Researcher: The target is a head-tail joining protein from Paracoccaceae, possibly just one domain of it.

Its sequence is: MTAFAAALDALFADAHLARDVVYTAEGGAPSLVRAILRRPDDVTGFGEAHISSQTTRLDLRLAEVANPRPGDRIEIDGDAFLIQGEPVRDRGRLVWTVELCPA

The starting minibinder, 64 residues long, is: NMRKEARKIYLAIIEAYDKGEPIEVKVDMSEEDVEKFFKKLFNNANINFEYDEETKRLKIFFER

What is the site like?

Modeller: It combines a nonpolar patch, including target Phe4, Ala6, Ala7, Leu11 and Leu17, with polar residues such as Asp14, His16, Asp42 and Asp59. The binder meets it mainly through its first two helices. All the structures and binding outcomes here are computed, and none has been measured.

Researcher: Will A6K let the binder engage the target more strongly?

Modeller: Yes, more strongly, according to the prediction. In the binder's first helix, Ala6 touches only target Leu17. Lysine keeps that contact and reaches further, forming a salt bridge with target Asp14 and a hydrogen bond to His16. Its length and positive charge probably suit this polar edge. The change is kept, and each mutant builds on the best design so far.

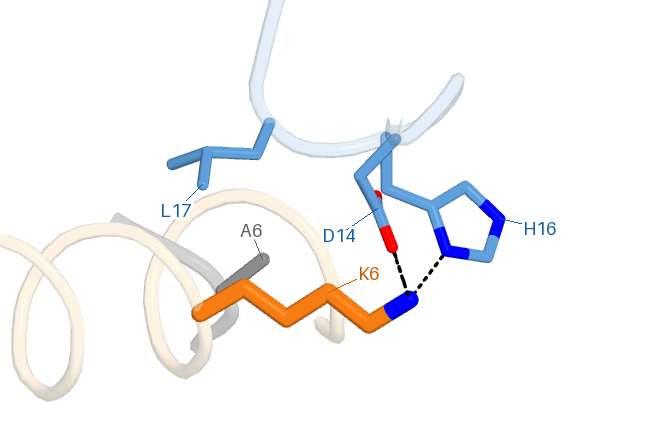
A6K is shown with the old side chain in gray, the new one in orange, and target Asp14, His16 and Leu17 in blue. Throughout, dashed lines are the polar contacts of just the one model drawn; the text follows the consensus of the predictions, so the two can differ.

Researcher: Is binding stronger or weaker with I13W?

Modeller: Weaker, as modelled. Binder Ile13, in the first helix, rests against target Phe4 and Leu11. Tryptophan adds target Ala7 and Leu8, but binder Ile14 loses target Phe4 and binder Asn44 loses target Ala7. The large ring may win its own contacts at the expense of the surrounding fit.

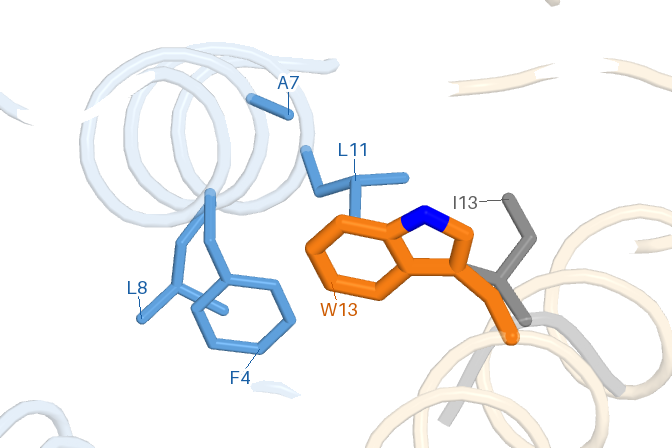
I13W is shown with target Phe4, Ala7, Leu8 and Leu11.

Researcher: How does D18E stack up against the best design so far?

Modeller: Roughly level in predicted binding. Binder Asp18, in the first helix, touches target Arg91 and shares a backbone hydrogen bond with it. Glutamate loses both interactions and stays near the like charge of target Asp90, which suggests that those Arg91 contacts are dispensable. Aspartate stays.

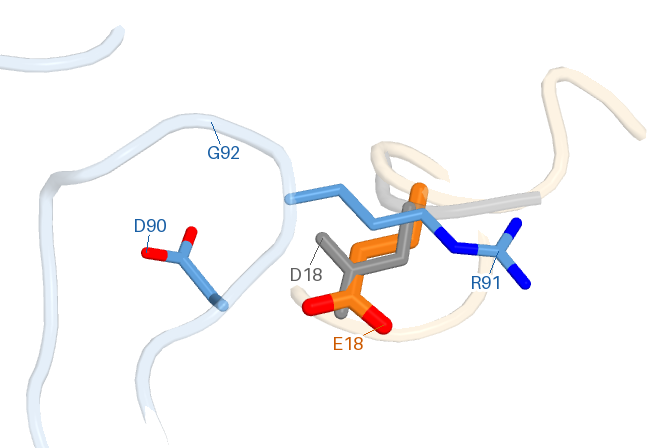
D18E is shown with target Asp90, Arg91 and Gly92.

Researcher: Will K8F make the binder hold on more tightly?

Modeller: No, it is expected to hold about as tightly. Binder Lys8, in the first helix, has no stable target partner, and phenylalanine only grazes target Asp42. The ring seems to find little nonpolar surface to cover.

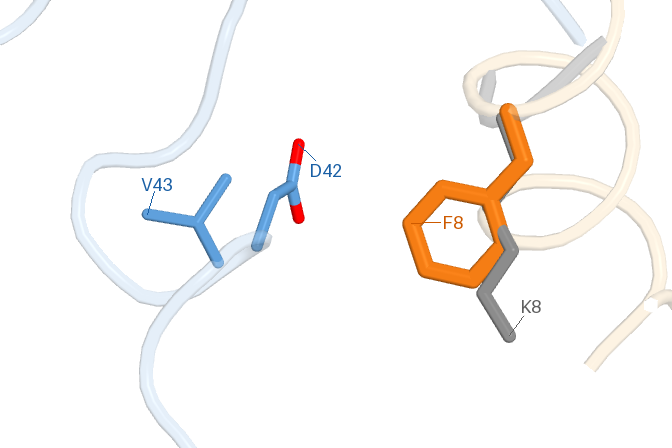
K8F is shown with target Asp42 and Val43.

Researcher: Which word fits the binding of D18L/L41M, stronger or weaker?

Modeller: Weaker, and by a large predicted margin. Beforehand, binder Asp18 touches target Arg91, and binder Leu41, in the second helix, lies against target Leu11. The mutant cannot be placed reliably on the target, so there are no new contacts to interpret, and neither change can be singled out.

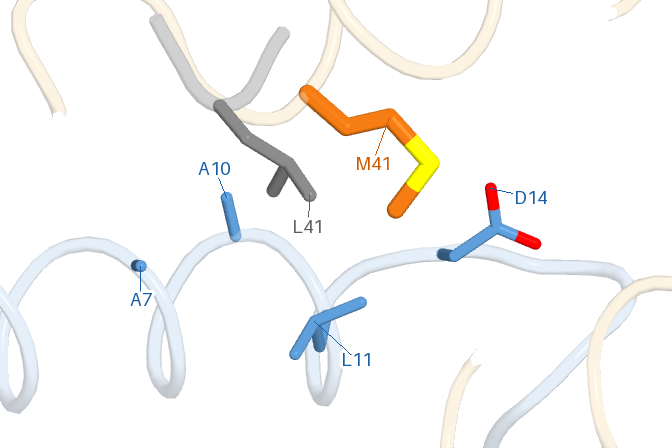
L41M is shown with target Ala7, Ala10, Leu11 and Asp14, with the mutant laid onto the earlier design's pose.

Researcher: Where does E15H/R57M stand against the best design so far?

Modeller: About level, by the prediction. Neither binder Glu15, in the first helix, nor Arg57, in the third strand, makes a lasting target contact. Histidine reaches target Phe46 while methionine finds no partner, and the added contact brings no evident benefit.

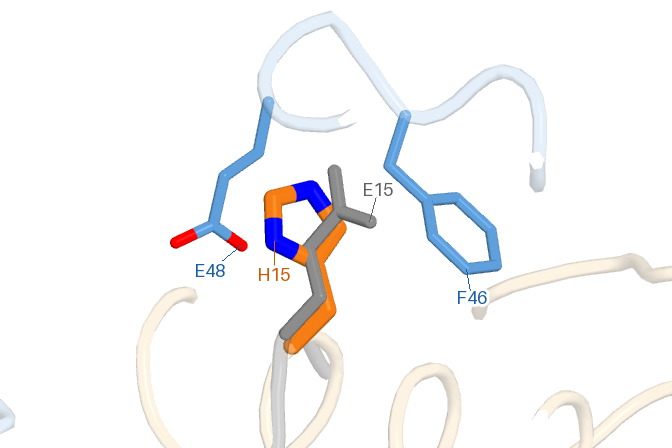
E15H is shown with target Phe46 and Glu48.

Researcher: Will F62M strengthen binding?

Modeller: No, computed binding is about the same. Binder Phe62, in the third strand, sits against target Phe4. Methionine only brushes that ring, and binder Asn44 loses target Ala7. An aromatic side chain at position 62 therefore appears optional.

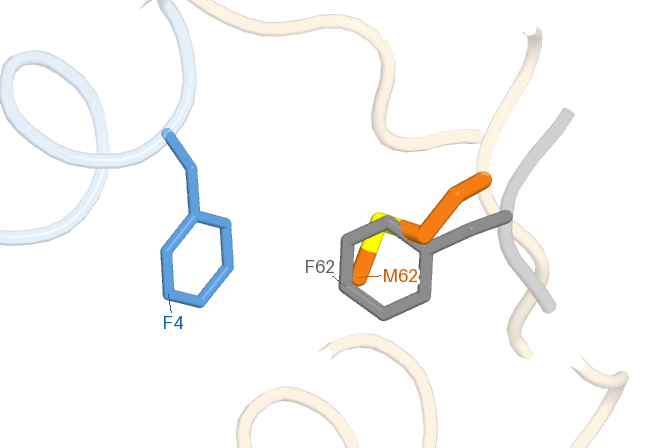
F62M is shown with target Phe4.

Researcher: Stronger or weaker for L41K?

Modeller: Weaker, in the prediction. Binder position 41 trades leucine's contact with target Leu11 for a contact with Ala10 and a salt bridge to Asp14. Binder Phe42 gains target Ala7 and Leu11, but binder Lys40 loses its own bridge to Asp14, and binder Met2 and Lys6 lose their packing against target His16. The salt bridge has merely changed hands, apparently at the cost of a useful nonpolar fit.

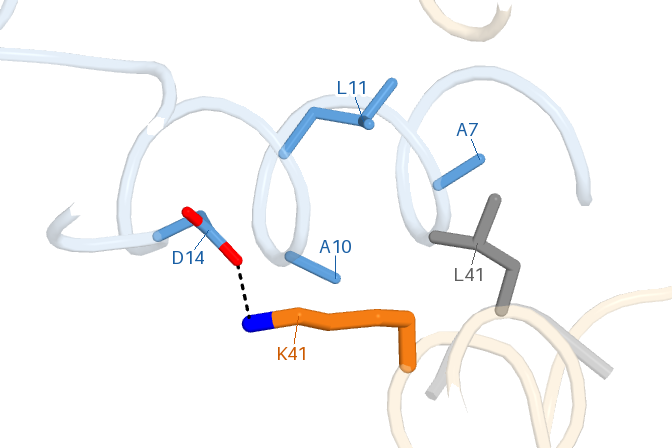
L41K is shown with target Ala7, Ala10, Leu11 and Asp14.

Researcher: How does L11M/D18N compare with the best design so far?

Modeller: Roughly even, as modelled. At binder position 11, in the first helix, leucine and methionine both just skim target Arg38. Asparagine at 18 removes the like charge near target Asp90 and touches Arg93 instead of Arg91, while binder Asn44 loses target Ala6. Any relief of repulsion yields no net gain in this pairing.

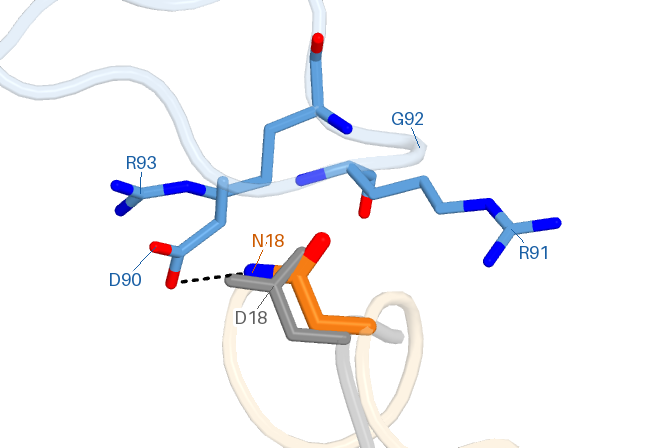
D18N is shown with target Asp90, Arg91, Gly92 and Arg93.

Researcher: Will I13W/D18G engage the target more strongly?

Modeller: No, far less strongly, by the prediction. Binder Ile13 had target Phe4 and Leu11 as partners and binder Asp18 had target Arg91, but the mutant has no trustworthy bound arrangement to compare. I13W alone costs less, so glycine seems to add to the damage, perhaps because its flexibility destabilizes the helix.

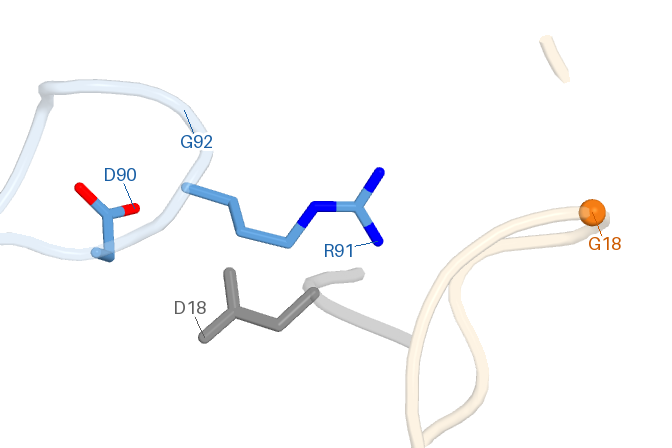
D18G is shown with target Asp90, Arg91 and Gly92, with the mutant laid onto the earlier design's pose.

Researcher: Is E24R a stronger or a weaker binder?

Modeller: Neither, as its predicted binding is about equal. Binder position 24 lies in the first strand, where neither glutamate nor arginine keeps contact with the target. That probably explains why reversing the charge matters so little.

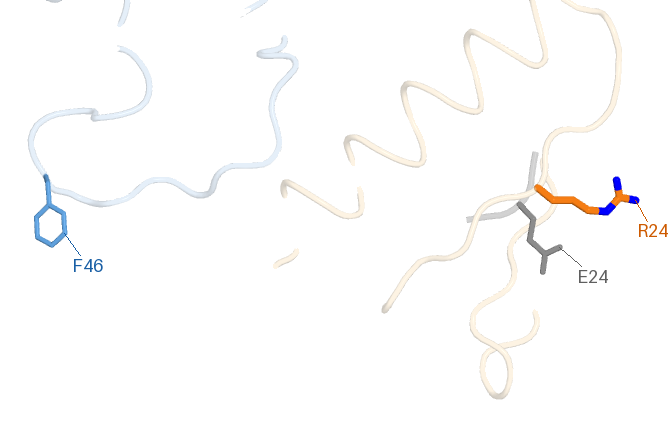
E24R is shown with target Phe46.

Researcher: How does R7V/F62L stack up against the best design so far?

Modeller: Ahead of it in predicted binding. Binder Arg7, in the first helix, only grazes target Leu17, Leu37 and Arg39 at this stage, whereas valine settles against Leu17 and Asp42. Leucine at 62 preserves the contact with target Phe4. Binder Lys4 gains target Asp42, and binder Arg3 gains a hydrogen bond to the backbone of target Leu37, though it also nears the like charge of Arg39. Binder Asn44 loses target Ala7. The compact valine may let the helix sit better, but neither change appears alone, so they share the credit and both are carried forward.

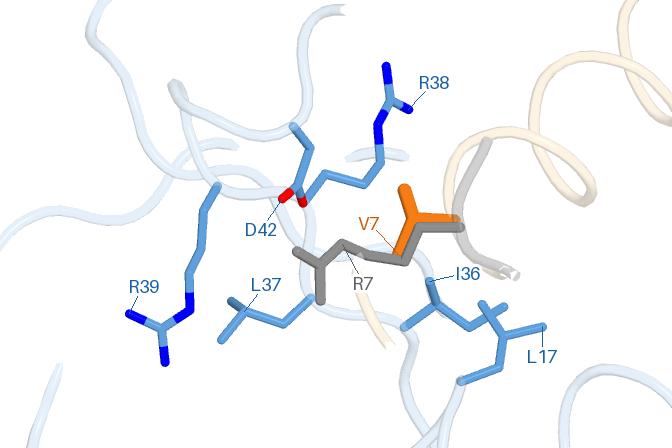
R7V is shown with target Leu17, Ile36, Leu37, Arg38, Arg39 and Asp42.

Researcher: On this new background, will D18E bind more strongly?

Modeller: No, about as strongly, as computed. Here glutamate gains contact with target Arg91 and a hydrogen bond to its backbone, while remaining near target Asp90, as aspartate does. Gaining Arg91 seems to matter as little as losing it did.

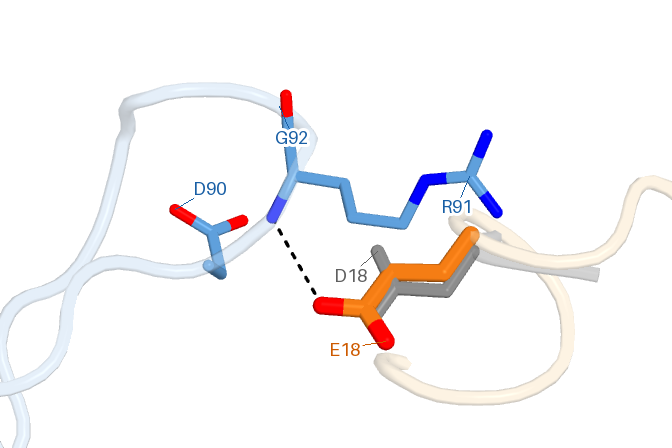
D18E is shown with target Asp90, Arg91 and Gly92.

Researcher: Pick the word for Y10D: stronger or weaker?

Modeller: Much weaker, in the prediction. Binder Tyr10, in the first helix, nestles among target Leu11, Leu17 and Ile36 and hydrogen-bonds to Asp59. No dependable placement emerges for the mutant. Aspartate would remove the ring and put a negative charge near target Asp59, a plausible double penalty.

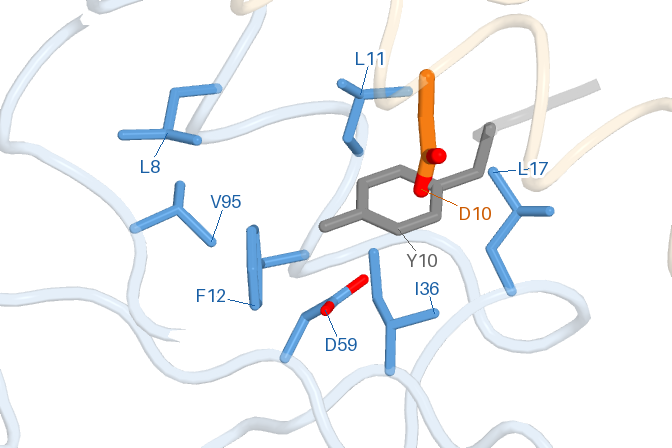
Y10D is shown with target Leu8, Leu11, Phe12, Leu17, Ile36, Asp59 and Val95.

Researcher: How does E24I fare against the best design so far?

Modeller: Roughly level in modelled binding. Like glutamate, isoleucine finds no regular partner on the target. Binder Phe37 loses target Asp14 and binder Ala45 loses target Ala3, without apparent cost.

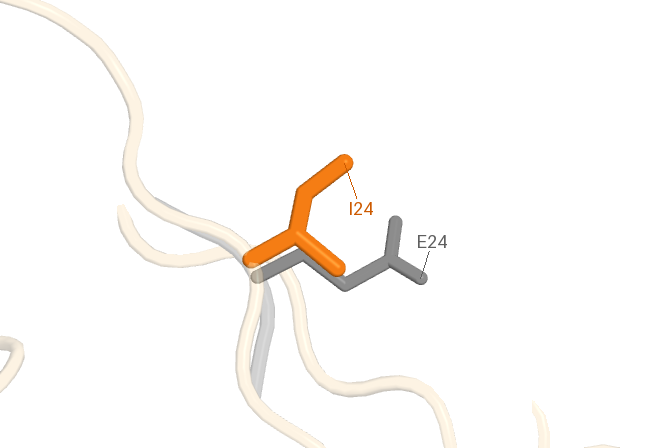
E24I is shown with no target residue close enough to be drawn.

Researcher: Will L41F give the binder a firmer hold?

Modeller: No, a weaker one is predicted. Binder Leu41 touches target Ala10 and Leu11, and phenylalanine adds Ala7. However, binder Tyr10, Phe37 and Asn44 lose target Leu11, Asp14 and Ala6, respectively. The ring is nonpolar but may be too bulky to let the rest of the interface close.

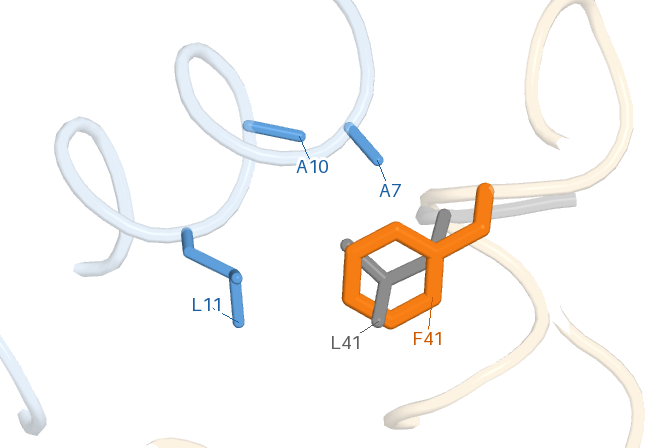
L41F is shown with target Ala7, Ala10 and Leu11.

Researcher: Does N44V come out stronger or weaker?

Modeller: Far stronger, in the prediction. Binder Asn44, in the second helix, touches target Ala6, and so does valine. Binder Leu41 gains target Ala7, while binder Ile13 loses target Phe4 and binder Lys40 loses its salt bridge to target Asp14. The contacts alone do not explain so large a gain. Possibly valine suits this alanine-rich surface because, unlike asparagine, it has no polar amide to pull away from water. The change is kept.

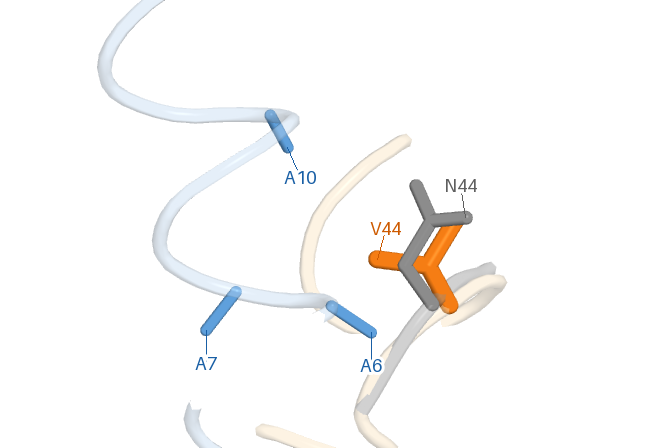
N44V is shown with target Ala6, Ala7 and Ala10.

Researcher: Where does K8N land relative to the best design so far?

Modeller: Behind it in computed binding. Binder Lys8 only brushes target Asp42, whereas asparagine hydrogen-bonds to the backbone of target Asp42 and Thr44, so the contacts do not account for the loss. Phenylalanine was tolerated here earlier, which points less to the lost charge than, perhaps, to asparagine's poor fit in helices.

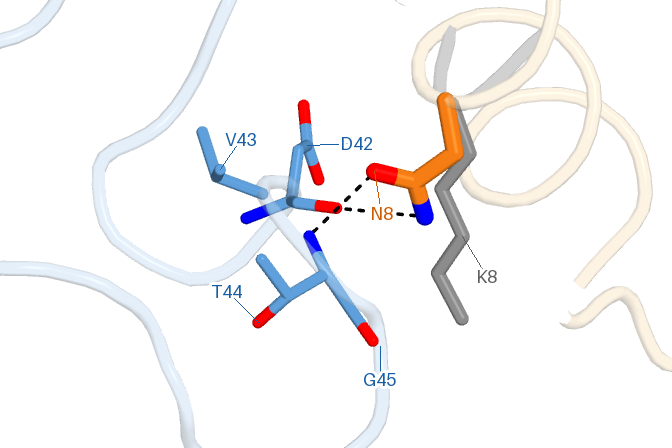
K8N is shown with target Asp42, Val43, Thr44 and Gly45.

Researcher: Will Y10F let the binder engage more strongly?

Modeller: No, less strongly, as modelled. Phenylalanine keeps tyrosine's packing against target Leu11, Phe12, Leu17, Ile36 and Asp59, but loses the hydrogen bond to Asp59. Binder Val7, Ile13 and Asp18 gain interactions with target Arg38, Phe4 and Arg91, respectively, without making up the difference. The hydroxyl itself appears to matter.

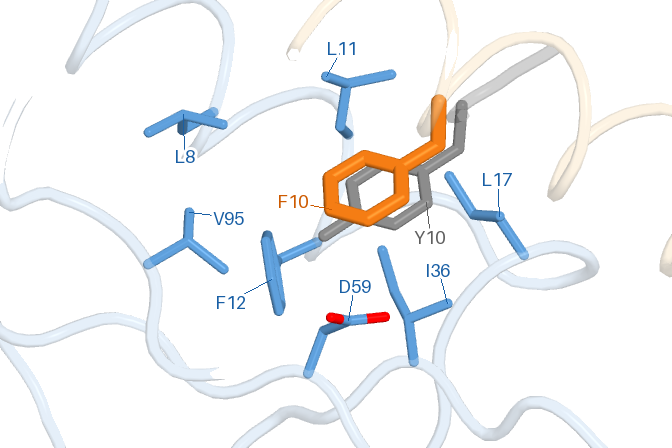
Y10F is shown with target Leu8, Leu11, Phe12, Leu17, Ile36, Asp59 and Val95.

Researcher: Which design is best overall?

Modeller: The one carrying A6K/R7V/N44V/F62L. It is predicted to bind far better than the start, and its interface is modelled with confidence.

Its sequence is: NMRKEKVKIYLAIIEAYDKGEPIEVKVDMSEEDVEKFFKKLFNVANINFEYDEETKRLKIFLER

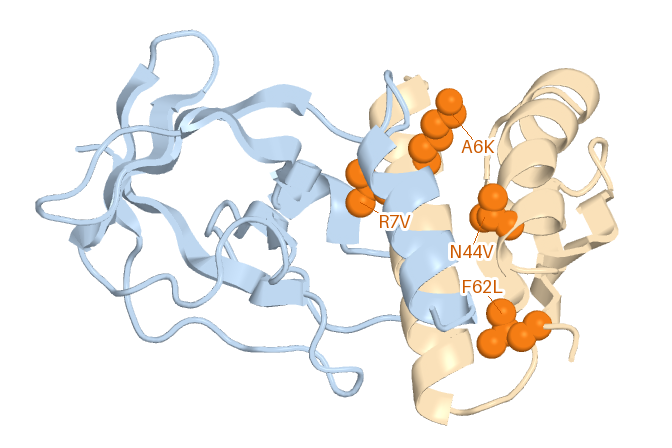
The final complex is shown with the target in pale blue, the binder in pale orange, and the side chains that differ from the start as orange spheres.

Researcher: What does this target want from a binder?

Modeller: On the binder's first helix, the predictions favor Tyr10, with its ring among nonpolar residues and its hydroxyl on target Asp59, and Lys6, reaching target Asp14 and His16. They also favor moderately sized aliphatic side chains: binder Ile13 and Leu41 against target Leu11, and binder Val44 against target Ala6. Binder Val7 and Leu62 are favored as a pair, and binder Ile14 and Tyr17 cover target Phe4, though their roles are untested.

The predictions argue against large rings at binder positions 13 and 41, lysine at 41, asparagine at 8, and giving up either the ring or the hydroxyl at 10. Position 18 tolerates glutamate or asparagine, while leucine and glycine appear there only in double mutants with much weaker predicted binding. Position 24 seems to offer little. Throughout, an added contact is best judged alongside what the rest of the interface loses.